# Tuning an antibody against a glycerol dehydratase reactivation factor

The starting design is an antibody Fv modelled on the small subunit of a glycerol dehydratase reactivation factor from Fusobacteriaceae, at a site made largely of loops and strands.

Target: MDNRPNITLFCSDNIDREYINEILWGIEEEEIPYLLKIVPSKEVVKENYVSGTLEIGIGVLENGDALLTTRKYDKEYIQKANIFVEKNKLRDLGSNGARLVKGLPLR

Starting design: VH: QVQLVESGGGLVKPGGSLRLSCAASGFTFSDYFMTWIRQAPGQGLEWVSYIFRSGARTYYADSVKGRFTISRDNAKNSLFLQMNSLRVEDTAVYYCARTDTAGVMSVWGQGTTVTVSS VL: DIQMTQSPSSLSASVGDRVTITCRASQSIIDSLNWYQQKPGKAPKLLIYAANILESGVPSRFSGSGSGTDFTLTISSLQPEDFATYYCQQNLLFSQITFGQGTRLEIK

All structures and effects on binding described here are computed rather than measured. Antibody residues are labelled VH or VL and numbered sequentially along each chain.

VH F33 and VH R53 rest against target F84, whose backbone also hydrogen-bonds with that arginine. VH R57 and VH Y59 hydrogen-bond to target N14, and VH R57 forms a salt bridge with target D16.

VL I30 lies against target E76 and Y77, while VL D31 hydrogen-bonds to target Y77 and pairs with target K80. VL S32 and the backbone of VL N91 hydrogen-bond to target N63, and the backbone of VL F94 to target E62.

Each mutant is compared with the parent sequence, the best design up to that point.

## 1. VH A102→D

Predicted affinity falls sharply with VH A102→D. The alanine, in CDR-H3, lightly brushes target N63 and F84, and the mutant cannot be placed reliably on the target. A carboxylate here may be costly to bury beside an aromatic ring and near acidic target residues.

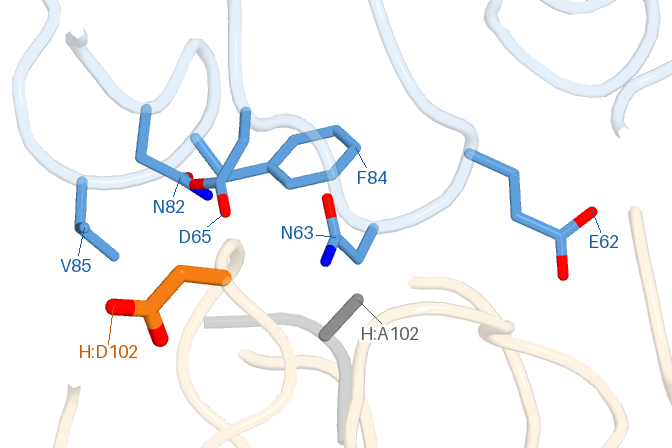
VH A102→D laid onto the parent's pose, with the old side chain gray, the new one orange, and target residues including N63, D65 and F84 blue. Only one of the repeated predictions is pictured each time, with dashes for its possible hydrogen bonds; the discussion ignores those that don't recur across predictions.

## 2. VH Y59→T, VL S32→T and VL S95→K

Combining VH Y59→T, VL S32→T and VL S95→K brings a large fall in predicted affinity. In the parent sequence, VH Y59 hydrogen-bonds to target N14, VL S32 does so to target N63, and VL S95 grazes target E62. The mutant's position is uncertain. Those bonds may be disturbed, but no single mutation can be blamed.

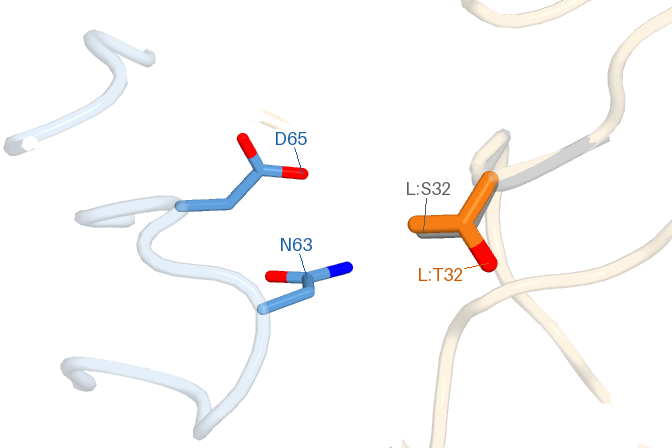
VL S32→T overlaid on the parent's pose, beside target N63 and D65.

## 3. VH R53→N

With VH R53→N, predicted affinity falls. The CDR-H2 arginine sits near a like charge, target K87, but it also leans on target F84 and bonds to its backbone. The mutant gives no dependable model of the complex. Asparagine is probably too short to keep those contacts, a loss that would outweigh any relief from repulsion.

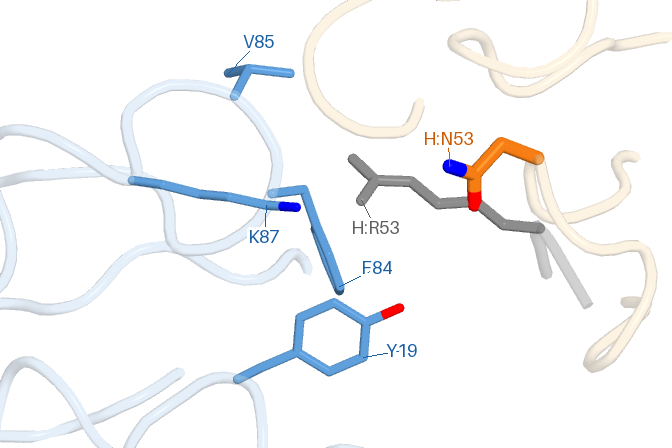
VH R53→N with target Y19, F84, V85 and K87.

## 4. VL L93→K

VL L93→K makes predicted affinity fall steeply. The CDR-L3 leucine lies against target E62, so lysine might seem to offer a salt bridge, yet the mutant finds no well-defined placement. An opposite charge nearby is no guarantee of a gain, and the contacts leave the size of this loss unexplained.

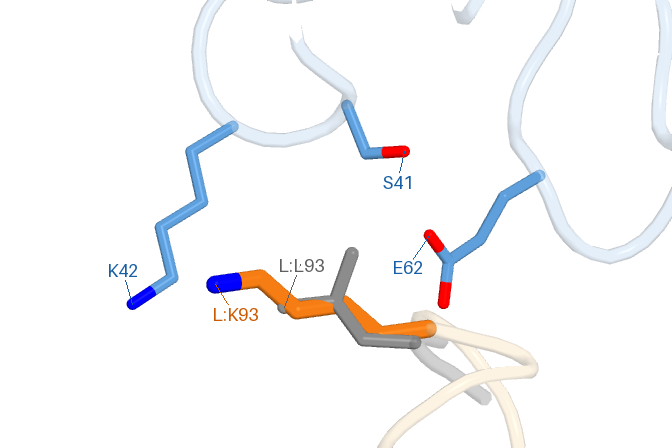
VL L93→K superimposed on the parent's pose, with target S41, K42 and E62.

## 5. VH F52→Y, VH Y59→V and VL F94→I

When VH F52→Y, VH Y59→V and VL F94→I are made together, predicted affinity rises. In CDR-H2, VH Y52 just reaches target N14, where phenylalanine had no lasting contact, and VH V59 gives up the hydrogen bond to that residue. In CDR-L3, VL I94 keeps both the backbone bond to target E62 and the packing against target E62 and N63, although VL L93 loosens its contact.

The ring at VL 94 and the bond from VH 59 thus seem dispensable in this combination, but the gain cannot be assigned to one change. All three mutations enter the parent sequence.

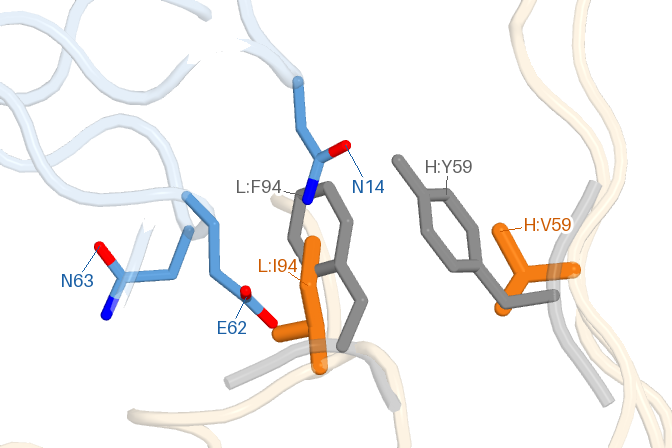
VL F94→I and VH Y59→V with target N14, E62 and N63.

## 6. VH D100→N, VL A50→F and VL S95→D

The mutant carrying VH D100→N, VL A50→F and VL S95→D shows a steep fall in predicted affinity. Beforehand, VH D100 skims target V85, VL A50 skims target K80, and the backbone of VL S95 bonds to target E62. Afterwards, the pose is too uncertain to read. Crowding by phenylalanine or repulsion between the new aspartate and target E62 is plausible, though neither is isolated.

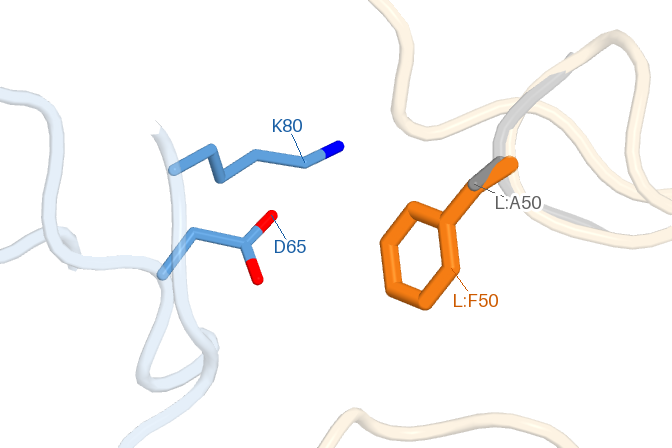
VL A50→F laid onto the parent's pose, near target D65 and K80.

## 7. VL N91→D

After VL N91→D, predicted affinity falls a long way. This CDR-L3 residue bonds to target N63 through its backbone, which aspartate could in principle also do, but the mutant has no trustworthy pose. Since the side chains are similar in shape, the likely problem is added negative charge near target E62 and D65.

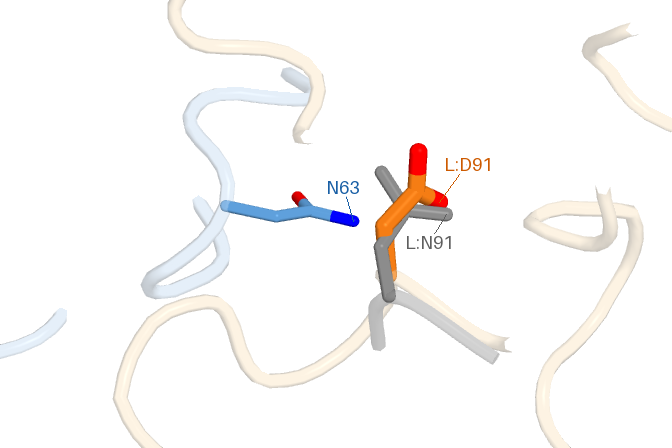
VL N91→D overlaid on the parent's pose, next to target N63.

## 8. VH D100→Q

VH D100→Q leaves predicted affinity about level. Both side chains make only glancing contact with target V85, suggesting that the charge at this CDR-H3 position matters little. The parent sequence keeps its aspartate.

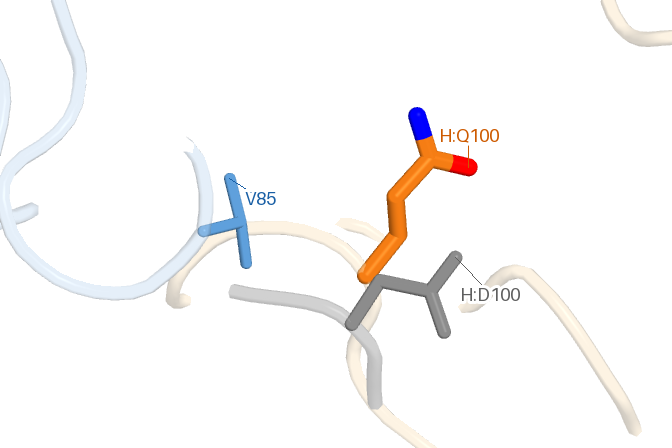
VH D100→Q beside target V85.

## 9. VL L92→A

The mutation VL L92→A causes predicted affinity to fall. Leucine in this CDR-L3 position brushes target L61, E62 and N63. Alanine no longer reaches target L61, and VH A102 also loses its packing against target N63. The leucine may therefore support the neighbouring loops more than its faint target contacts suggest.

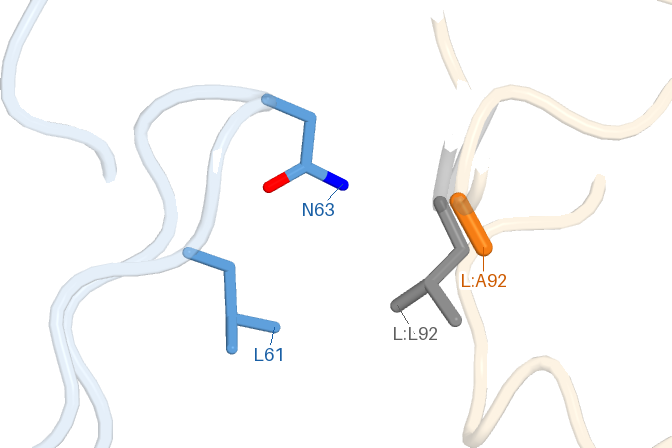
VL L92→A with target L61 and N63.

## 10. VL E55→Q

With VL E55→Q, predicted affinity rises. Neither residue at this CDR-L2 position makes a sustained contact with the target, although elsewhere VH Y52 gains a hydrogen bond to target N14. Removing a negative charge might suit the acidic site, but direct contacts do not explain the result. The mutation is carried forward.

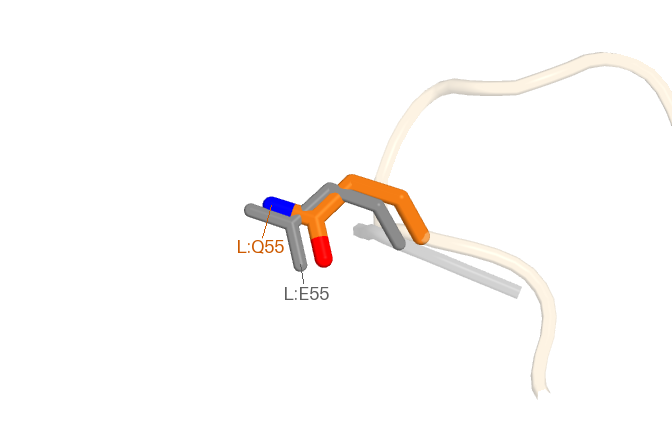
VL E55→Q, with no target residue close enough to draw.

## 11. VL D31→F

VL D31→F produces a large fall in predicted affinity. In CDR-L1, phenylalanine settles against target L67, Y77 and K80, but cannot replace the aspartate's hydrogen bond to target Y77 or salt bridge with target K80. VL I30 also loses its packing against target Y77. Farther away, VH Y52 shifts its bond to the backbone of target N14, and VH A102 gains packing against target F84. The added nonpolar contact apparently fails to repay the lost polar interactions.

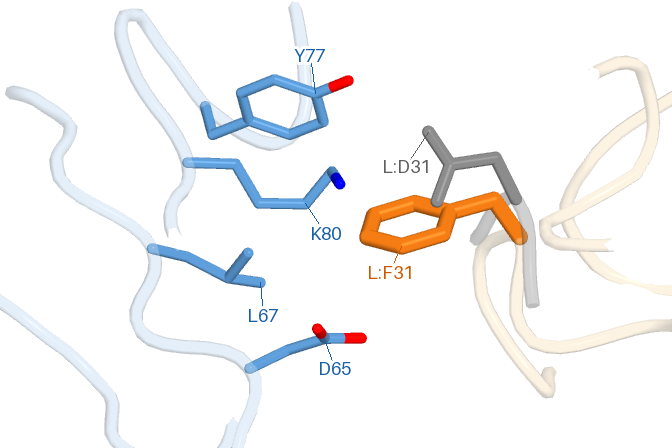
VL D31→F among target D65, L67, Y77 and K80.

## 12. VH T101→G

Introducing VH T101→G gives a rise in predicted affinity. The CDR-H3 threonine grazes target N63, N82 and V85, whereas glycine grazes target N82, F84 and V85. VL S95 loses a hydrogen bond to target E62, so the contacts show no obvious gain. Glycine may relieve crowding or let the loop bend more comfortably. It joins the parent sequence.

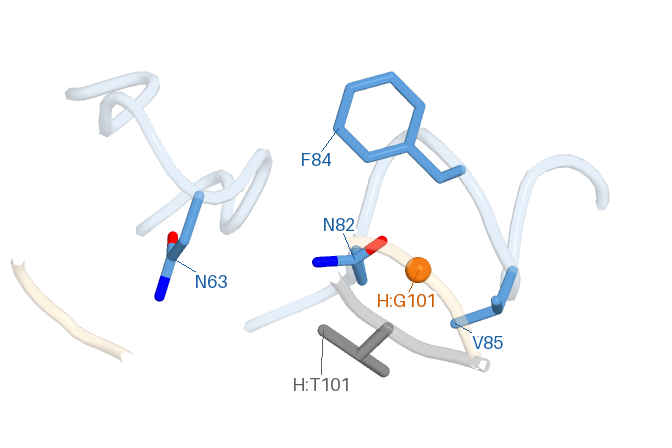
VH T101→G with target N63, N82, F84 and V85.

## 13. VH F33→Y

For VH F33→Y, predicted affinity falls sharply. The CDR-H1 ring still meets target F84, but VH R53 loses its bond to that residue's backbone and gains contact with target Y19. VH R57 picks up a bond to the backbone of target D13, while VL D31 comes near the like-charged target D65. Accommodating the hydroxyl seems to shift the wider interface unfavorably.

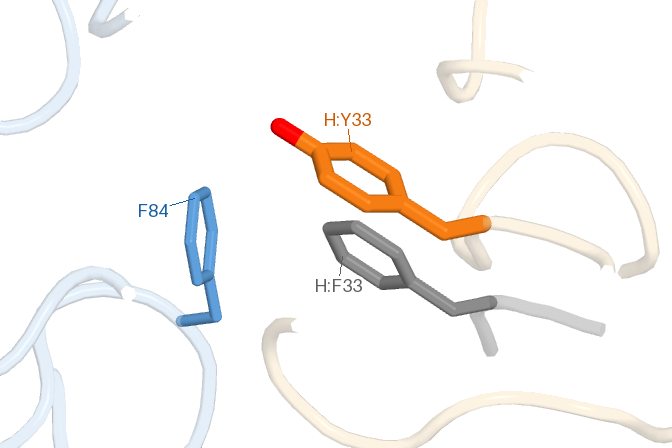
VH F33→Y beside target F84.

## 14. VH G101→E

VH G101→E sends predicted affinity far down. Glutamate presses more closely against target N82 and V85 than glycine does, but brings its charge near target D65. Repulsion and bulk may both contribute. With glycine also ahead of threonine, this position appears to prefer a minimal, uncharged residue.

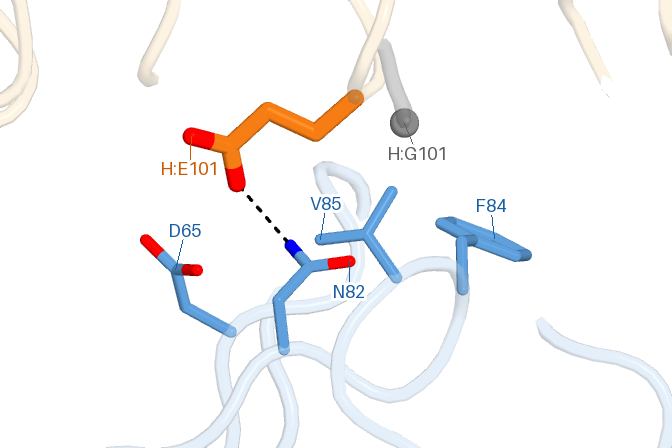
VH G101→E with target D65, N82, F84 and V85.

## 15. VH F33→R, VL D31→E and VL L93→I

Together, VH F33→R, VL D31→E and VL L93→I make predicted affinity fall greatly. VL E31 preserves the interactions with target Y77 and K80, and VL I93 skims target E62 as leucine does. VH R33, however, hardly reaches target F84. VH R53 loses its bond to that residue's backbone, and VH A102 its packing against target N63.

Closer contact between VH D100 and target V85, and a regained bond from VL S95 to target E62, do not compensate. Losing the aromatic ring is the likeliest cause, though the mutations are not tested separately.

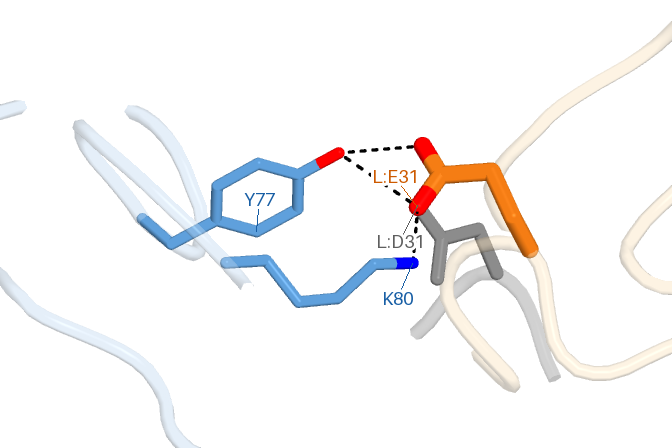
VL D31→E with target Y77 and K80.

## The resulting design

The best design is mutant 12, which carries VH F52→Y, VH Y59→V, VH T101→G, VL E55→Q and VL F94→I. Its predicted affinity is far above that of the starting design, and its interface is modelled with confidence.

Final design: VH: QVQLVESGGGLVKPGGSLRLSCAASGFTFSDYFMTWIRQAPGQGLEWVSYIYRSGARTVYADSVKGRFTISRDNAKNSLFLQMNSLRVEDTAVYYCARTDGAGVMSVWGQGTTVTVSS VL: DIQMTQSPSSLSASVGDRVTITCRASQSIIDSLNWYQQKPGKAPKLLIYAANILQSGVPSRFSGSGSGTDFTLTISSLQPEDFATYYCQQNLLISQITFGQGTRLEIK

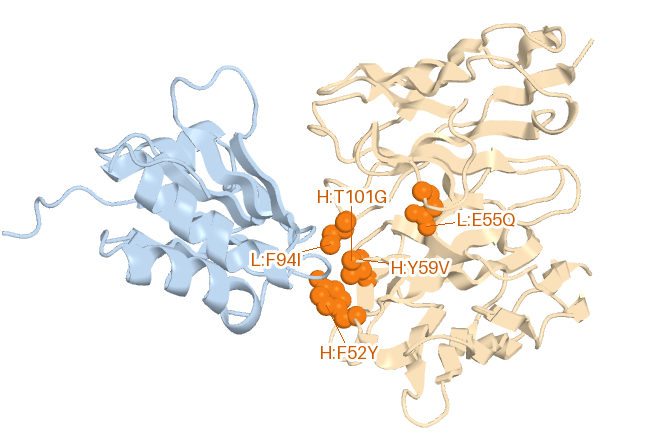
The whole final complex, with the target pale blue, the antibody pale orange, and side chains that differ from the start as orange spheres.

## What this target wants from a binder

Around target F84, the predictions favor phenylalanine at VH 33 for packing and arginine at VH 53 to reach the backbone. At target Y77 and K80, they favor a carboxylate at VL 31, with the nonpolar VL I30 alongside. VH Y52 and VH R57 supply hydrogen bonds to target N14, and the arginine pairs with target D16.

Target E62 and N63 are held by VL S32, the small VH A102, and backbone bonds from VL N91, I94 and S95. Nearby, the predictions prefer aliphatic side chains at VL 92 to 94 and glycine at VH 101. Away from the contact surface, they prefer neutral glutamine at VL 55.

They argue against negative charge at VH 101, VH 102 or VL 91, lysine at VL 93, and a hydroxyl on the VH 33 ring. They also discourage shortening VH R53 or VL L92, or trading the polar bonds of VL D31 for hydrophobic bulk.